# Reshaping a minibinder against a BON domain-containing protein

An asparagine sat at the centre of the site, on a target helix lined with glutamates and beside a strip of nonpolar side chains. The target was a BON domain-containing protein from an unclassified Curtobacterium, and the 63-residue minibinder met it with two helices.

Target sequence: MTDTHLQSLALAGVVASGLPNPLPASSARYTVPAVFNRRPEPMEAQAIVTSSVRNAMATAGYPEVTLEIADRRLLIGHTSLEELEQGLAEEIATVVDEISRNVAVEKQRRIDVAQGEAEDRDARAKEVTRAAERISFTPRGRA

Starting binder: DDDDEEEEIDFFYFQINLVLSMAKRFVRKIRRRNGGEDARKKIRKVFAFFLLMIIDIYRKYFS

Co-folded model of the target and the binder:
Amino acid sequence: MTDTHLQSLALAGVVASGLPNPLPASSARYTVPAVFNRRPEPMEAQAIVTSSVRNAMATAGYPEVTLEIADRRLLIGHTSLEELEQGLAEEIATVVDEISRNVAVEKQRRIDVAQGEAEDRDARAKEVTRAAERISFTPRGRA
Amino acid sequence: DDDDEEEEIDFFYFQINLVLSMAKRFVRKIRRRNGGEDARKKIRKVFAFFLLMIIDIYRKYFS
């Protein structure tokens, strides 16, 4: 039995070279670029930037924080390194993990649905074939 | 077009399920950190908020 070898989406770290230099004053907010362990798939990227995720971040205590995707990077806007260290990094990691897991479930559901539709088409085709094979052009009078 | 509409419906259900997944996580966190009635009050507020998010997803899809 072989498990899937799909790599779950996760953040690998902050891209220090992408930080403001010098960093703004301690009370200022800025964008912190992070990098994923791989490029997010379209569904993953779409999910990360939904209003639902932004609203959930607000409920978690981060109403001003924004999330944007740039290729393999997550741009965490209106934050600070201090805020990330104090809890935001853990919250974002948790949200990304939830998204990764939910995308995997949805992909499997799509596979299952497509397989079921293919099986239904095949079963109907077999029914039609059997019906066609039952048709005989037999002249009247044969016993 | 039917293919485009089907993919939009699939993402709609995905968003609902993601919202439910996030809501479950918040409820578990609240139960770990709070006693009975305090937990119940906070869970009702979280439920109301996530319900509004579900309604918003629904409105955007069926608008």

Every structure and binding verdict here came from computation, not experiment. All changes were made to the binder, each time to the running best, and only improvements were carried forward.

## Design 1: p.Lys29Arg

Lys29, on the binder's first helix, only grazed target Glu91. With p.Lys29Arg, predicted binding improved relative to the starting design. Arg29 formed a salt bridge with that glutamate, probably helped by its longer reach and broad guanidinium group. The change was kept.

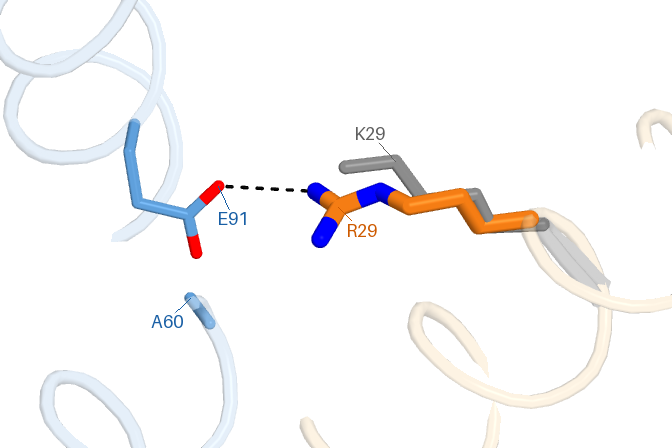
The p.Lys29Arg change, with the old side chain gray, the new one orange, and target Ala60 and Glu91 blue. Throughout, dashed lines are the polar contacts of just the one model drawn; only those that persist from model to model count as bonds in the text.

## Design 2: p.Asp10Glu

Binder Asp10, early in the first helix, formed salt bridges with target Arg109 and Arg110 but lay near the like-charged Glu106. The p.Asp10Glu variant was predicted to bind on par with the running best. The longer acid retained only the Arg110 contact, so relief from repulsion may have offset the lost bridge.

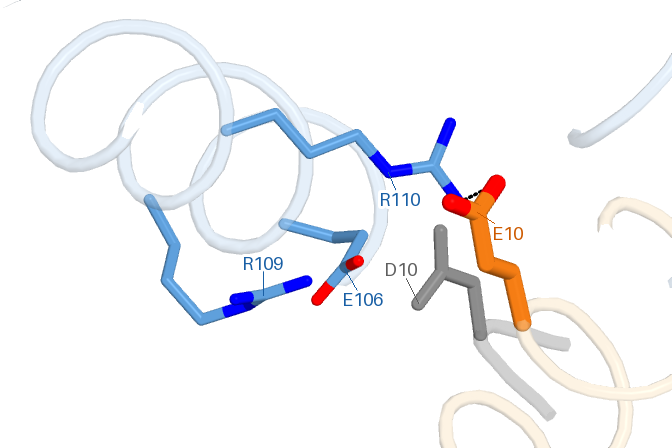
The p.Asp10Glu change beside target Glu106, Arg109 and Arg110.

## Design 3: p.Asp10Gln

This change removed the charge with which Asp10 held those two target arginines. Modelled binding strength seemed level with the running best. Gln10 hydrogen-bonded to target Arg110, and binder Gln15 gained a hydrogen bond to target Thr50, suggesting that neutral polar contacts could replace the bridges.

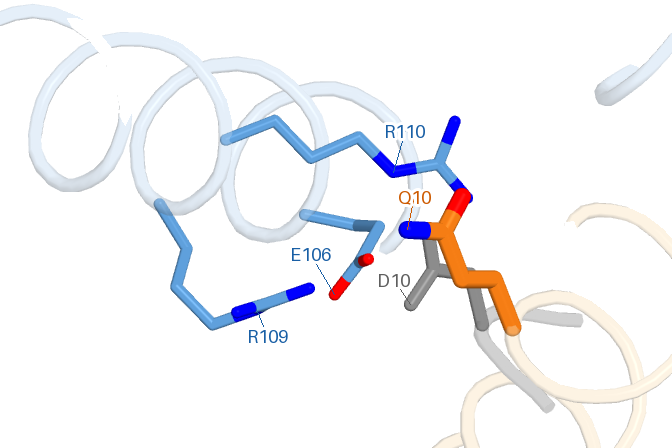
The p.Asp10Gln change beside target Glu106, Arg109 and Arg110.

## Design 4: p.Phe11His, p.Met22Tyr and p.Phe26Tyr

Along the binder's first helix, Phe11 lay against target Met43, Gln46 and Thr50, Met22 against target Ser52, Ala56 and Glu98, and Phe26 against target Ala56, Thr59 and Ala60. With all three replaced, predicted binding weakened sharply relative to the running best. No reliable placement emerged. Adding polar groups to these nonpolar side chains may have spoiled the fit, but no single change could be blamed.

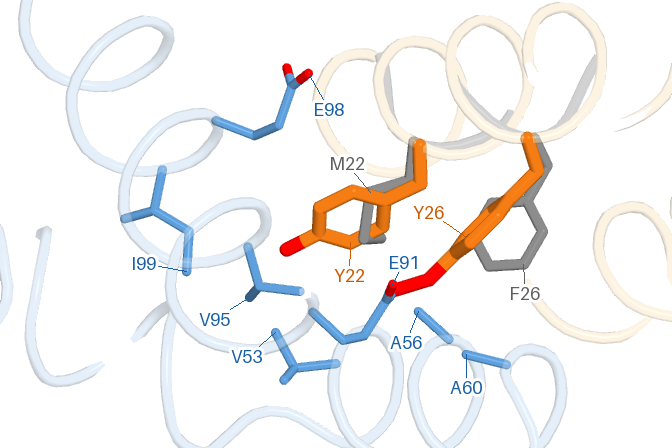
The p.Met22Tyr and p.Phe26Tyr changes, with target residues including Val53, Ala56, Ala60 and Val95.

## Design 5: p.Asp10Ser and p.Lys24Arg

Asp10 paired with the target arginines, while Lys24, on the same binder helix, had no lasting partner. The double variant was expected to bind about as well as the running best. Ser10 hydrogen-bonded to target Glu106, Arg109 and Arg110, apparently a fair exchange for the charged contacts. Binder Arg24 remained unengaged.

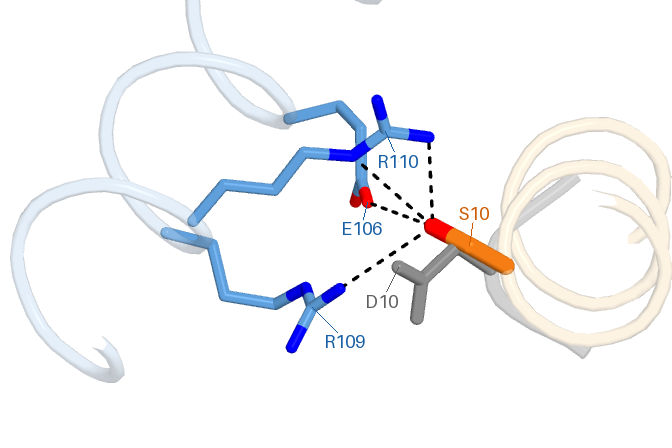
The p.Asp10Ser change beside target Glu106, Arg109 and Arg110.

## Design 6: p.Phe14Glu

Binder Phe14 nestled between two target helices, against Met43, Ala47, Asn102, Val103 and Glu106. Computed binding strength for p.Phe14Glu seemed far lower than for the running best, and the binder's position became uncertain. The likely cost was trading a well-packed ring for a negative charge in a largely nonpolar pocket bordered by an acid.

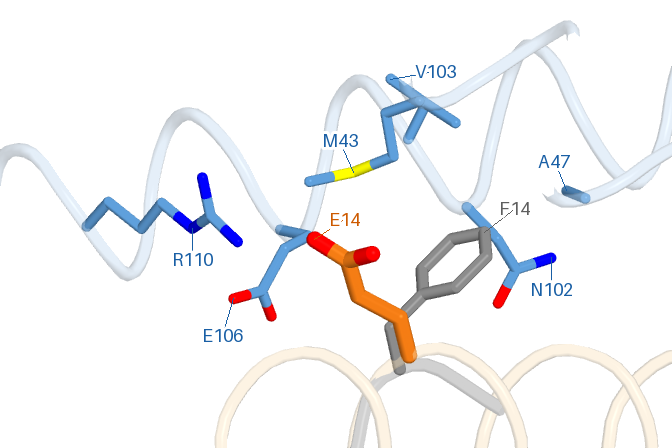
The p.Phe14Glu variant laid onto the earlier pose, with target Met43, Ala47, Asn102, Val103 and Glu106.

## Design 7: p.Phe49Tyr

Phe49, on the binder's second helix, rested against target Asn55 and Thr59. For p.Phe49Tyr, predicted binding was essentially unchanged from the running best. Tyr49 only brushed target Thr59, and binder Asp10 lost its packing against target Arg110. The original ring's contacts probably contributed little.

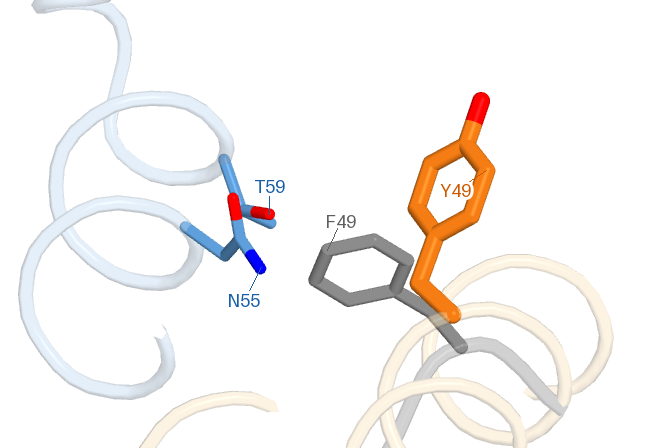
The p.Phe49Tyr change beside target Asn55 and Thr59.

## Design 8: p.Ser21Thr and p.Ser63Pro

Ser21, on the binder's first helix, hydrogen-bonded to target Asn102, the central asparagine; the binder's terminal Ser63 made no consistent contact. This variant was expected to bind more strongly than the running best, and both changes were kept.

Thr21 preserved the hydrogen bond and added packing against target Glu98, while Pro63 stayed unengaged. Binder Leu18 lost contact with target Asn102, and binder Lys60 lost its hydrogen bond to target Ser51. Threonine's extra methyl group offered a plausible explanation, but neither change was tested alone.

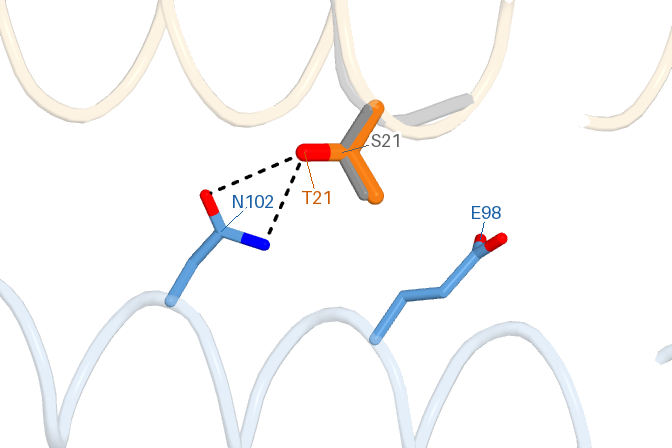
The p.Ser21Thr change beside target Glu98 and Asn102.

## Design 9: p.Glu6Asp, p.Phe14Tyr and p.Asn17Glu

On the binder's first helix, Glu6 had no regular partner, Phe14 filled its pocket, and Asn17 skimmed target Asn102. Modelled binding seemed far weaker than for the running best, with no trustworthy arrangement of the complex. A buried hydroxyl or an extra acid near the target's glutamates might have been responsible, though the effects could not be separated.

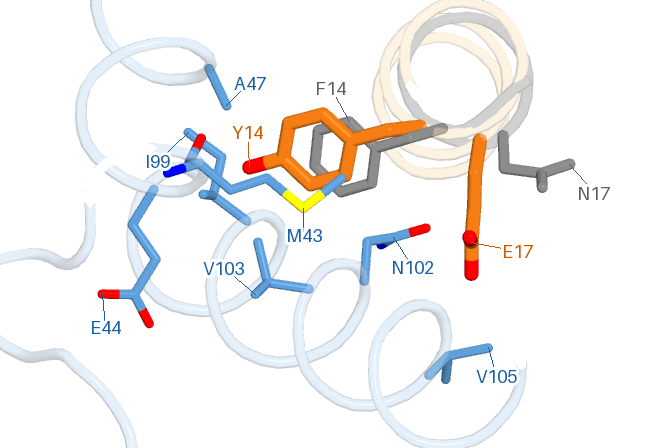
The p.Phe14Tyr and p.Asn17Glu changes laid onto the earlier pose, with target residues including Met43, Ala47, Asn102 and Val103.

## Design 10: p.Phe14Asn

Binder Phe14 contacted target Met43, Ala47, Asn102 and Val103. With p.Phe14Asn, predicted binding fell far below that of the running best, and the binder could not be placed reliably. Since a neutral amide also fared badly, losing the large nonpolar ring was probably damaging even without an added charge.

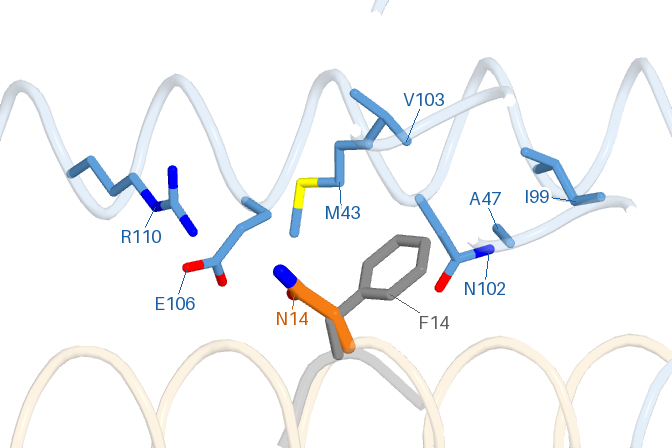
The p.Phe14Asn variant laid onto the earlier pose, with target residues including Met43, Ala47, Asn102 and Val103.

## Design 11: p.Asp10Trp, p.Phe11His and p.Val19Asn

On the binder's first helix, Asp10 bridged the target arginines, Phe11 leaned on target Met43 and Gln46, and Val19 just reached target Ser52. The variant was predicted to bind more weakly than the running best.

The binder shifted. Trp10 lay against target Met43, Asn102, Val103 and Glu106, while binder Phe14 left target Met43 and Val103 and took over target Ile99 from binder Leu18. His11 scarcely met target Gln46, and Asn19 contacted target Ala56 and hydrogen-bonded to Thr59. Binder Glu6 and Glu7 gained bridges to target Arg109 and Arg110, respectively. Tryptophan may have competed for the pocket, although any of the changes could have contributed.

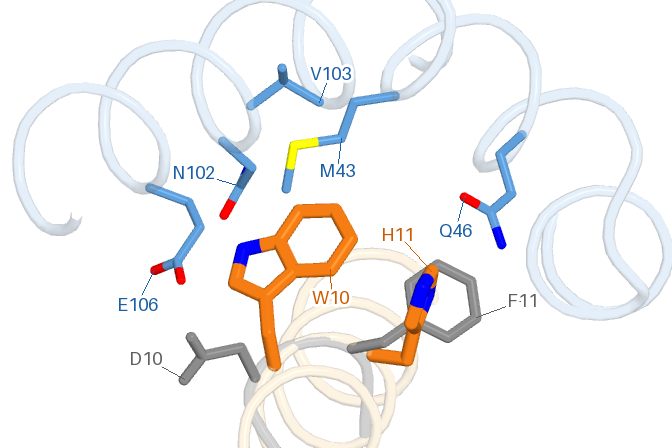
The p.Asp10Trp and p.Phe11His changes, with the old binder laid onto the new pose beside target Met43, Gln46, Asn102, Val103 and Glu106.

## Design 12: p.Leu18Tyr and p.Arg29Tyr

Binder Leu18 sat mid-interface against target Glu98 and Ile99, and Arg29 paired with target Glu91. Computed binding strength seemed far lower than for the running best, and no dependable pose was found. Tyrosine could not preserve the salt bridge and may have crowded position 18, but each change's share remained unknown.

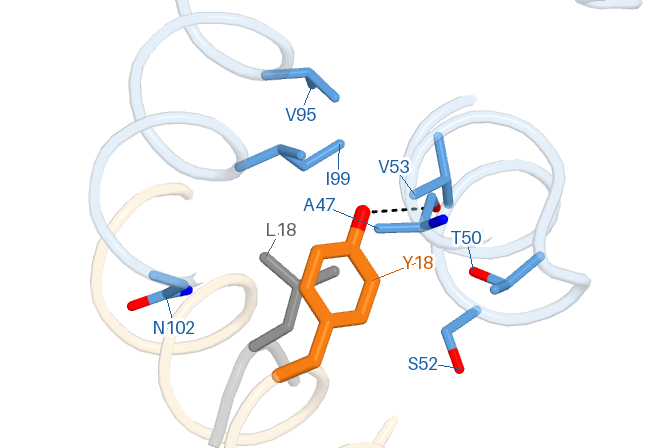
The p.Leu18Tyr change, with target residues including Ala47, Val53, Ile99 and Asn102.

## Design 13: p.Tyr13Arg

Tyr13, on the binder's first helix, made no persistent contact. For p.Tyr13Arg, predicted binding was about the same as for the running best. Arg13 lay against target Arg109, where repulsion between like charges may have cancelled the added packing.

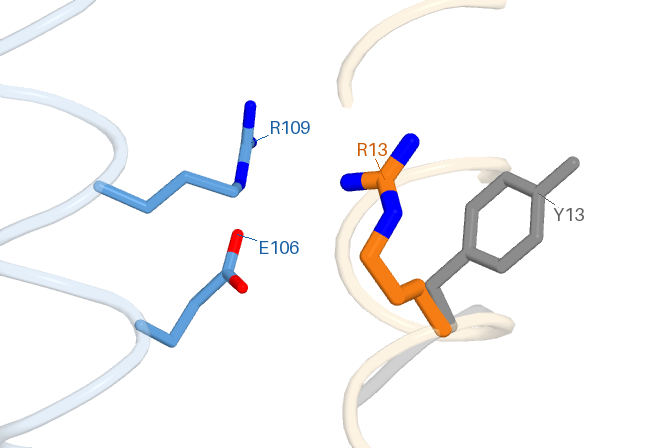
The p.Tyr13Arg change beside target Glu106 and Arg109.

## Design 14: p.Phe49Ile

Binder Phe49 still rested against target Asn55 and Thr59. The p.Phe49Ile variant was expected to bind more strongly than the running best and was carried forward. Ile49 made only glancing contact with target Thr59, so the contacts did not explain the gain.

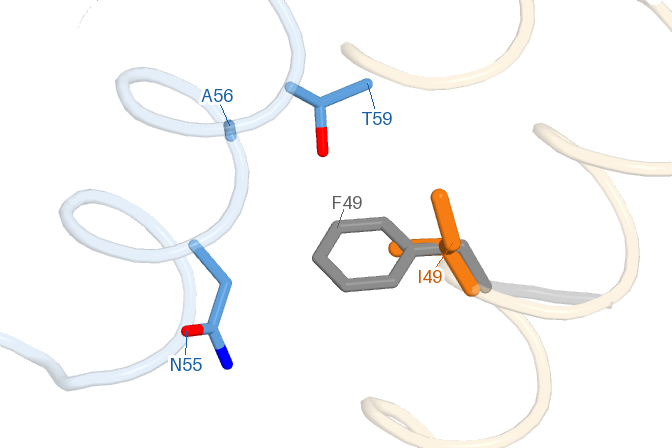
The p.Phe49Ile change beside target Asn55, Ala56 and Thr59.

## Design 15: p.Asp10Tyr, p.Phe14Gln and p.Asn17Lys

In the binder, Asp10 held the target arginines, Phe14 occupied its pocket, and Asn17 lightly touched target Asn102. Modelled binding seemed far weaker than for the running best, leaving the pose unresolved. This matched the other replacements of Phe14, though the accompanying changes could also have hurt.

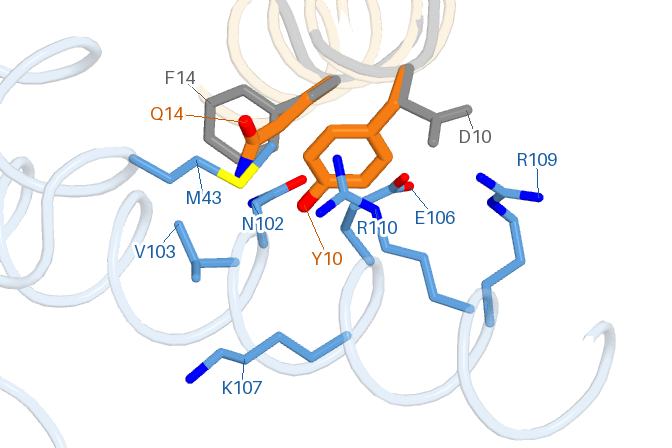
The p.Asp10Tyr and p.Phe14Gln changes laid onto the earlier pose, with target residues including Met43, Val103, Glu106 and Arg110.

## Design 16: p.Asp10Ser, p.Tyr13Arg and p.Gln15Leu

Binder Asp10 bridged the arginines near target Glu106, while binder Tyr13 lacked a stable partner and Gln15 grazed target Thr50. With these three changes, predicted binding improved relative to the running best, and all were kept.

Ser10 hydrogen-bonded to target Glu106, and Arg13 formed a salt bridge with the same acid while lying against target Arg109. Leu15 packed against target Thr50, and binder Met22 lost contact with target Ser52. Ser10 and Arg13 had each appeared earlier without benefit, so the gain might have reflected their cooperation, the leucine, or both.

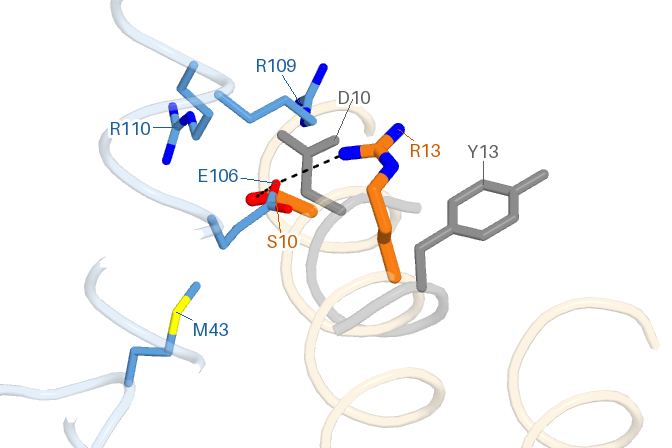
The p.Asp10Ser and p.Tyr13Arg changes beside target Met43, Glu106, Arg109 and Arg110.

## The final binder and the target's preferences

Design 16 was the overall best, with predicted binding far stronger than at the start. It carried p.Asp10Ser, p.Tyr13Arg, p.Gln15Leu, p.Ser21Thr, p.Lys29Arg, p.Phe49Ile and p.Ser63Pro, and its interface was modelled with confidence.

Final binder: DDDDEEEEISFFRFLINLVLTMAKRFVRRIRRRNGGEDARKKIRKVFAIFLLMIIDIYRKYFP

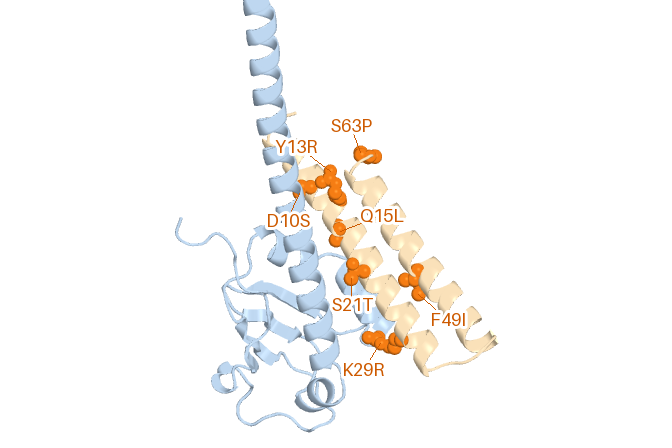
The whole final complex, with the target pale blue, the binder pale orange and side chains that differ from the start as orange spheres.

The predictions favored a nonpolar face on the binder's first helix, built from Phe11, Phe14, Leu15, Leu18, Met22 and Phe26. The evidence was clearest for phenylalanine at 14, seated against target Met43, Ala47 and Val103. On the second helix, binder Met53 covered target Ser52 and Asn55, and isoleucine was preferred at 49 over either aromatic tried.

Around that face, the predictions favored partners for the target's polar groups: Arg29 for target Glu91, Arg25 for target Glu91 and Glu98, Thr21 for target Asn102, and Ser10 with Arg13 for target Glu106. Binder position 10 tolerated several polar side chains and did not need a charge.

The clearest thing to avoid was a polar or charged replacement for binder Phe14. The predictions also disfavored designs with tyrosine at 14, 18, 22, 26 or 29, histidine at 11, or a large aromatic at 10, although those changes were seen only in combinations.